# Side-chain preferences of a minibinder against a DUF1798 family protein

The target is a DUF1798 family protein from Listeriaceae.

Target sequence: MSEIQDVTLVMLRHNEAIWELYLANQAEQQTFDFYKDMKPFVDGVKETCDLWLSLVIPWVRTARPTYLGESQLQQVADNIQMIAVSAFNGKSFYKHFNDHYQSVDYTLKRVMEKAP

Starting minibinder sequence: SELEKLVEEAEQIPDPAEALEEFERKARALNIRMEDVFEASNRADEIEGRNPGKAEKVQELFKAARDILFEAMENQ

In silico complex, binder last:
């Protein structure tokens, strides 16, 4: 598995963890601590995004895979970080949350398919 | 909330860079809390749902609010 695929798999695991956190809070809002719960979780997602972008942006620029663009990949990183925060609020709008989750999941799977 | 009102005000500024700059300036003057960020996020979702062409602008406002809150919390 390539380095891009390794990190993209971690991104997919973050997206799943975000979805599960949201569903849990939607069912029953959990109390959480900023320093113990939210910050480490959100920072972990951000760190993975930074690494992922450092790998996939140069790849897209040189290999120019079909239907994958630099702005689209940046949008994935923005969307997953946004829902990583929103997942702690069970009152986050389902349609918006689900749309971002699905968009992230779809694009990450396309990267898994096309990465070297 | 006060942050939610700032999102609404920034949404009405046509230039995205100006909107973001004005939003950040006013948001840093507030004592924003996590609840404020959640309320602003929900308001941003409503705006985005009504006008998909504003999605990028609204997402930038939310990211700015999150960053300002996290920065404030880390400096306590």
């Amino acid at each position: 598995m390539s380095e891009i695929q390794d990190v993209t798999l971690v991104m997919l695991r973050h997206n799943e963890a975000i979805w599960e956190l949201y569903l849990a809070n939607q069912a029953e809002q959990q109390t959480f601590d900023f320093y113990k719960d939210m910050k480490p979780f959100v920072d972990g997602v951000k760190e993975t995004c930074d690494l992922w972008l450092s790998l996939v942006i140069p790849w897209v620029r040189t290999a120019r895979p079909t239907y994958l663009g630099e702005s689209q990949l940046q949008q994935v990183a923005d969307n997953i970080q946004m829902i990583a925060v929103s997942a702690f609020n069970g009152k986050s709008f389902y349609k918006h949350f689900n749309d971002h989750y699905q968009s992230v999941d779809y694009t990450l799977k396309r990267v898994m398919e096309k990465a070297p | 909330s006060e942050l939610e009102k700032l999102v609404e005000e920034a949404e009405q500024i046509p230039d995205p860079a100006e909107a973001l700059e004005e939003f950040e300036r006013k948001a840093r003057a507030l004592n924003i809390r996590m609840e404020d960020v959640f309320e602003a996020s929900n308001r941003a979702d409503e705006i985005e749902g009504r006008n998909p062409g504003k999605a990028e602008k609204v997402q930038e406002l939310f990211k700015a609010a999150r960053d300002i809150l996290f920065e404030a919390m880390e400096n306590q």

All structures here are predictions, and every binding outcome is inferred from them rather than measured.

## Binder helices 3 and 4

The first variant carries Met34Lys, in helix 3 of the binder, and is predicted to bind worse than the starting design, which remains the baseline. Met34 lies against target Phe32, Phe34 and Met38, whereas the lysine variant cannot be placed reliably on the target. Lysine is similarly long and flexible, but its charged tip is probably costly to accommodate among these nonpolar side chains.

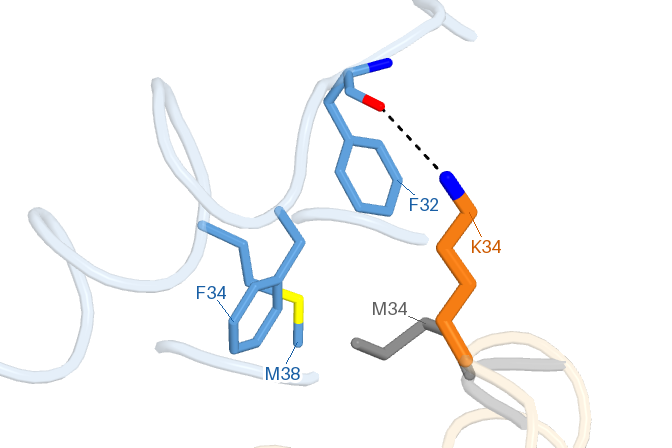
Binder edit Met34Lys with target Phe32, Phe34 and Met38, showing the old side chain in gray, the new one in orange and target residues in blue. Each close-up shows one of several predicted models, with close polar atoms joined by dashes; only those that persist from model to model count as bonds in the text.

In helix 4, Arg66Tyr is computed to be unfavorable. The arginine rests on target Val85, presumably through the hydrocarbon part of its side chain, and with tyrosine the binding arrangement becomes uncertain. A broad, rigid ring ending in a hydroxyl group may fit poorly in the space beside this valine.

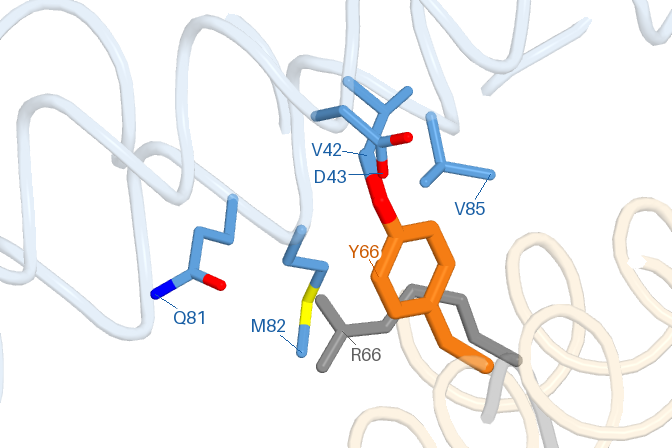
Binder edit Arg66Tyr with target residues including Gln81, Met82 and Val85.

The predicted effect of Phe70Leu, one turn farther along helix 4, is negative. Phe70 contacts target Phe34, Met38 and Val42, and the leucine variant yields no dependable model of the complex. Since leucine is also nonpolar, the site seems to need more than hydrophobicity, perhaps the reach and flat face of an aromatic ring.

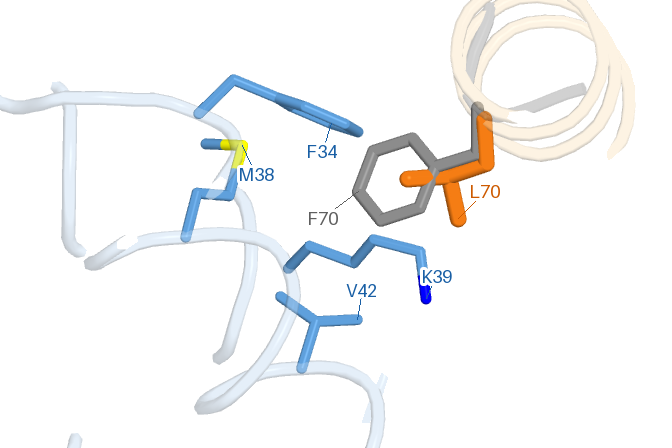
The Phe70Leu variant laid onto the baseline's pose, with target Phe34, Met38, Lys39 and Val42.

Glu48Leu, in helix 3, is predicted to be harmful. The glutamate only grazes target His96, yet replacing it leaves the binder without a well-defined position. So slight a contact does not explain the result, although a charged side chain may suit this edge of the interface better than a nonpolar one.

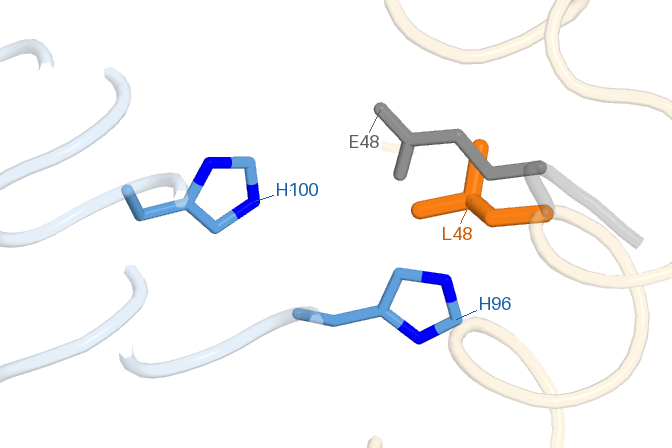
Binder edit Glu48Leu with target His96 and His100.

With Arg66Ile in helix 4, the design is predicted to bind far better, and this variant becomes the baseline. Where arginine meets only target Val85, isoleucine meets both Met82 and Val85, while binder Phe62 loses its own contact with Val85. A compact, branched hydrocarbon plausibly complements these two nonpolar residues without bringing a charge between them. The contrast with tyrosine suggests that shape matters, and that removing the charge is not sufficient.

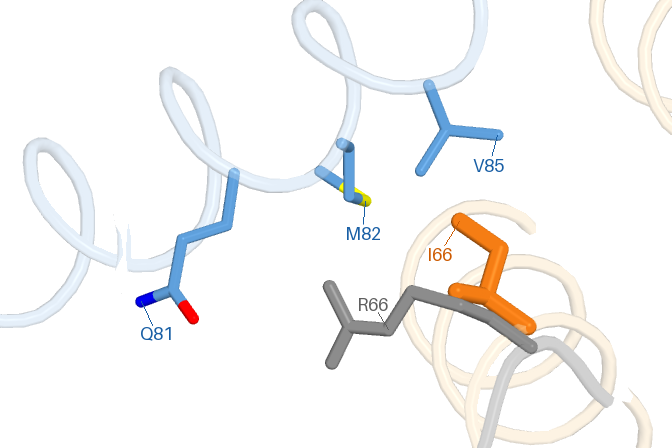
Binder edit Arg66Ile with target Gln81, Met82 and Val85.

## Aromatic contacts and the target's loops

Phe38Tyr, in helix 3, is predicted to be deleterious relative to the new baseline. Phe38 sits among target Phe32, Met38, Phe88 and Asn89. The variant docks differently, with Tyr38 against target Val42 and Val85 and hydrogen-bonded to Asp43. The added hydroxyl may be poorly tolerated in the original, largely nonpolar site, and the new hydrogen bond comes with an arrangement that is less favorable overall.

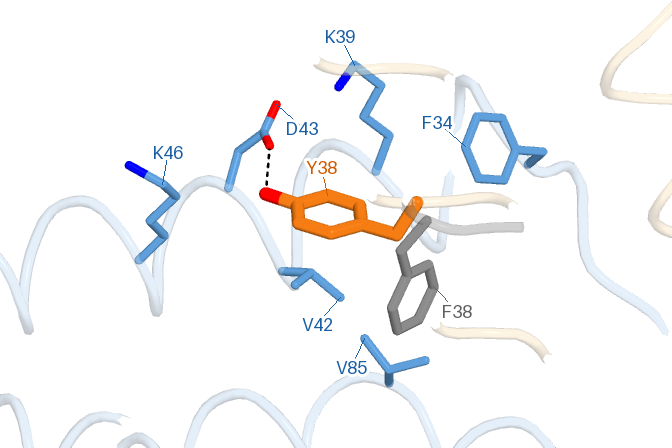
Binder edit Phe38Tyr, with the old binder laid onto the new pose and target residues including Val42, Asp43 and Val85.

One turn along helix 3, Asn42Val has a strongly negative predicted effect. Asn42 lies against Phe93 in a target loop, and no reliable docking emerges with valine. Valine lacks the hydrogen-bonding amide and branches close to the backbone, and either difference could disturb the fit against the loop.

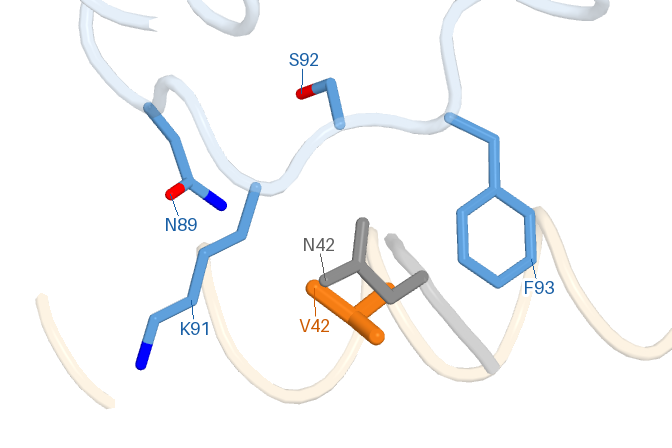
Binder edit Asn42Val with target Asn89, Lys91, Ser92 and Phe93.

Phe70Asp, in helix 4, is computed to be highly unfavorable. In this baseline the ring touches target Phe34, Met38, Val42 and Val85, while the aspartate variant has no trustworthy placement. A short, charged side chain would both vacate this space and bring a carboxylate to a nonpolar surface. Together with Phe70Leu, the result points to a need for a large hydrophobic group.

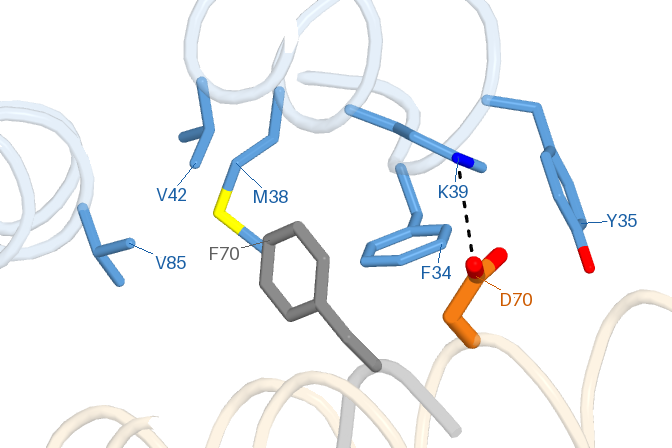
Binder edit Phe70Asp with target residues including Phe34, Met38, Val42 and Val85.

The helix 3 variant Glu48Phe is predicted to bind much worse. Glu48 now rests against target His96, and with phenylalanine the geometry of the complex is unresolved. Although an aromatic ring can in principle stack on histidine, both nonpolar replacements at this position fare poorly, suggesting that the charge or polarity of glutamate is useful here.

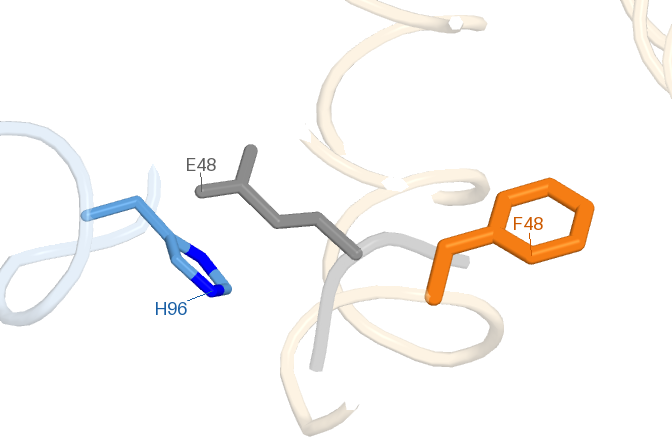
The Glu48Phe variant laid onto the baseline's pose, with target His96.

## Around target Asp78, Met82 and His96

Phe62Lys, in helix 4, is predicted to be strongly beneficial and joins Arg66Ile in the baseline. Phe62 leans on target Met82, which the lysine only brushes, and the salt bridge between binder Lys63 and target Asp78 is also lost. These losses do not account for the improvement. One possibility is that, with binder Ile66 covering Met82 and Val85, the ring is dispensable and a flexible, water-compatible side chain suits the position better.

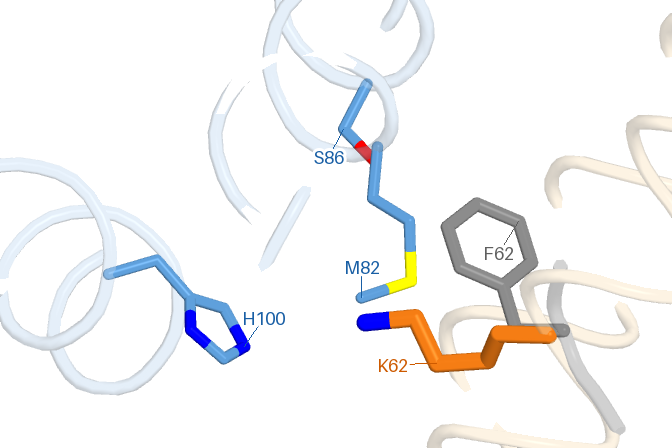
Binder edit Phe62Lys with target Met82, Ser86 and His100.

Back in helix 3, Phe38Gln is predicted to be very harmful. The edit removes the ring that contacts target Phe32, Met38, Phe88 and Asn89, and the binder no longer settles into a credible orientation. Glutamine and tyrosine both introduce a polar group, so their outcomes are consistent with a site that prefers a wholly nonpolar side chain.

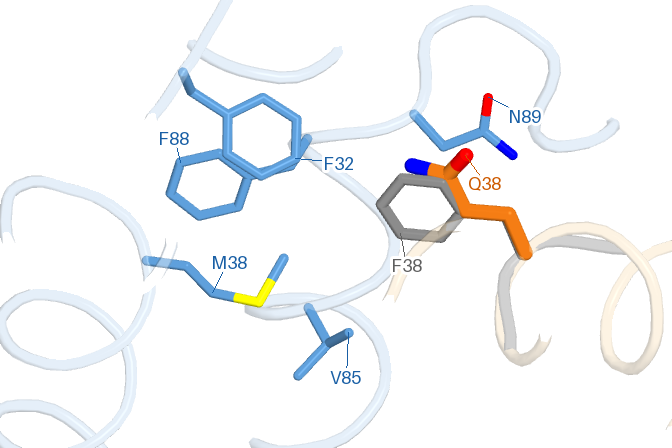
The Phe38Gln variant laid onto the baseline's pose, with target residues including Phe32, Met38, Phe88 and Asn89.

Asp45Thr, also in helix 3, is predicted to be neutral and is not carried forward. Threonine keeps the contacts with target Phe93 and His96 but lacks the backbone hydrogen bond to His96. Elsewhere, binder Lys63 loses contact with target Asp78, as does binder Ile66 with target Met82. A small polar residue therefore seems adequate at position 45, and the hydrogen bond appears dispensable.

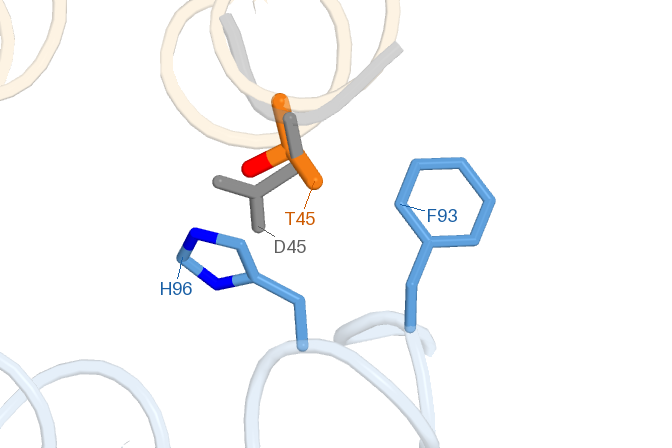
Binder edit Asp45Thr with target Phe93 and His96.

For Lys63Asn, in helix 4, the predicted effect is sharply negative. Lys63 still lies against target Asp78 in the baseline, even without the earlier salt bridge, and the asparagine variant cannot be positioned with confidence. Shorter and uncharged, asparagine probably offers neither the reach nor the electrostatic attraction that lysine provides beside an acidic residue.

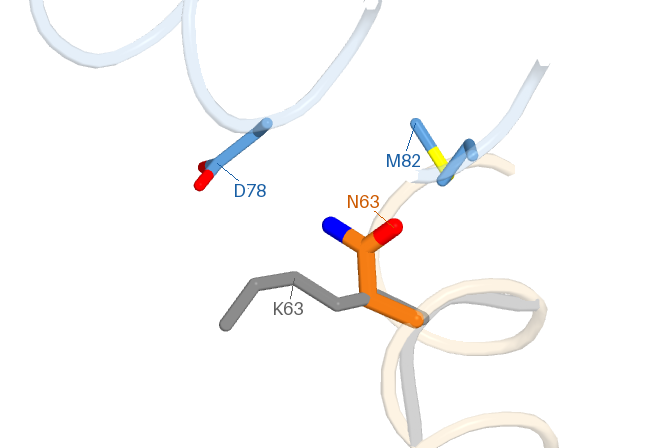
The Lys63Asn variant laid onto the baseline's pose, with target Asp78 and Met82.

Gln59Ser, one turn earlier in helix 4, is predicted to be harmless but brings no advantage, so the baseline keeps glutamine. Gln59 forms a hydrogen bond to target His100, whereas serine makes only a glancing contact with target Met82. That bond apparently contributes little, as is common when water can satisfy the same polar groups. The return of the salt bridge between binder Lys63 and target Asp78, in place of their packing contact, may also compensate.

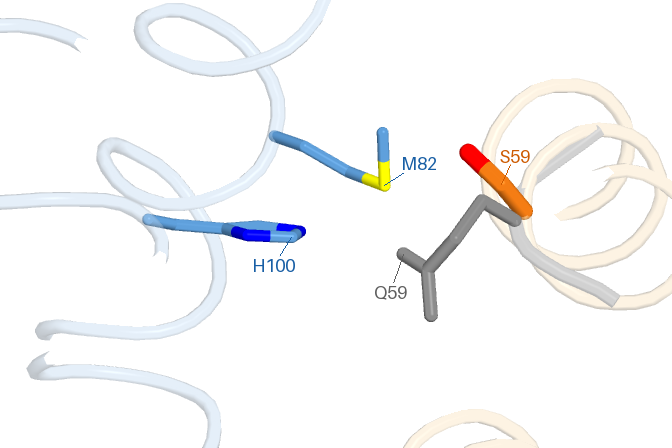
Binder edit Gln59Ser with target Met82 and His100.

## The rim of the interface and the surface beyond

In helix 2, Ala29Asp is computed to be neither favorable nor unfavorable, and it is not retained. Neither alanine nor aspartate makes a persistent contact with the target, which probably explains why the added charge matters so little.

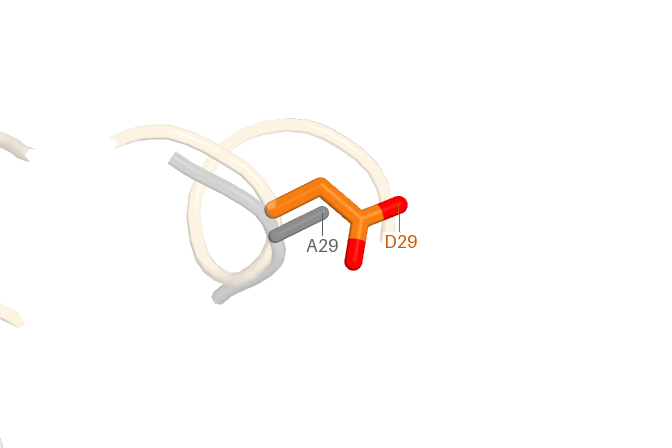
Binder edit Ala29Asp, with no target residue close enough to be drawn.

Gly49Asp, in helix 3, is predicted to be helpful and enters the baseline. Glycine scarcely reaches target His96, but aspartate forms a hydrogen bond to it and a salt bridge with target Lys95. Binder Phe70 also gains a contact with target Lys39. The gain likely comes from placing a carboxylate beside a positive charge and a hydrogen-bond donor that glycine, with no side chain, leaves largely unused.

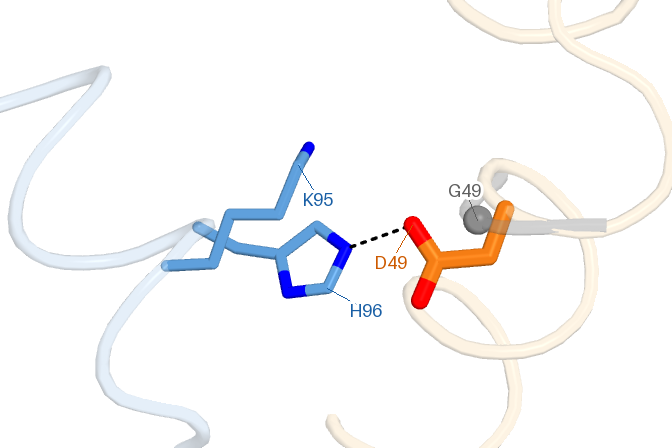
Binder edit Gly49Asp with target Lys95 and His96.

Arg33Thr, in the loop before helix 3, has a negligible predicted effect, and the baseline is unchanged. Neither side chain engages the target consistently. Binder Lys63 picks up a contact with target Met82, without evident benefit.

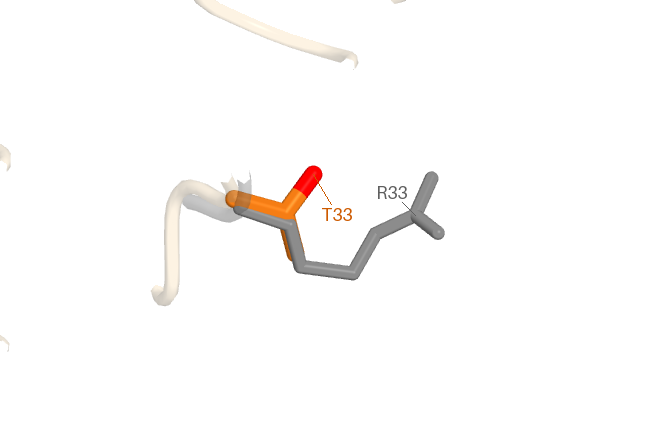
Binder edit Arg33Thr, with no target residue near enough to appear.

## The interface as a whole

The best design in the series combines Arg66Ile, Phe62Lys and Gly49Asp. It is predicted to bind far better than the starting design, and its interface is modelled with confidence.

Final sequence: SELEKLVEEAEQIPDPAEALEEFERKARALNIRMEDVFEASNRADEIEDRNPGKAEKVQELKKAAIDILFEAMENQ

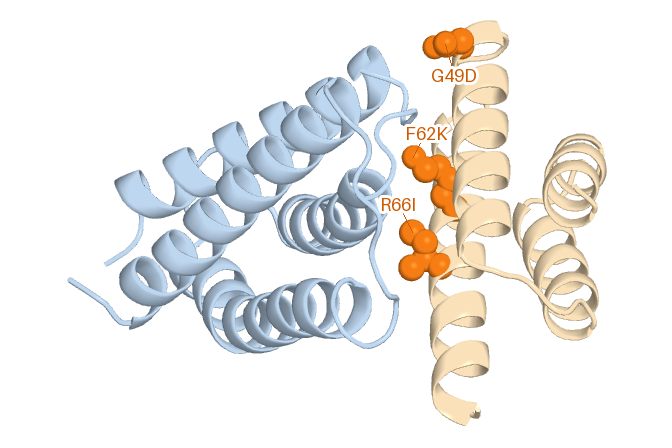
The final complex, with the target in pale blue, the binder in pale orange and the side chains that differ from the start as orange spheres.

The predictions favor a binder that covers the target's nonpolar surface with closely fitted hydrophobic side chains. Binder Met34 and Phe38 share target Phe32 and Met38, binder Phe70 spans the surface from target Phe34 to Val85, and the compact binder Ile66 meets target Met82 and Val85. Binder Met73, against target Phe34 and Tyr35, and binder Glu74, paired with target Lys39, extend this surface, although no variant tests them.

Around this center, the predictions favor polar residues matched to their neighbors. These are an aspartate at binder position 49 for target Lys95 and His96, a glutamate at 48, a lysine at 63 beside target Asp78, and an asparagine at 42, which in the final design touches target Phe93 and hydrogen-bonds to the backbone of target Lys91. With Ile66 present, lysine is preferred to phenylalanine at 62. Binder positions 29, 33, 45 and 59 each tolerate the one replacement examined.

On the same computed evidence, the changes to avoid in the binder are a positive charge at 34, a polar group at 38, a smaller or charged residue at 70, tyrosine at 66, nonpolar replacements at 42 or 48, and a short, neutral side chain at 63.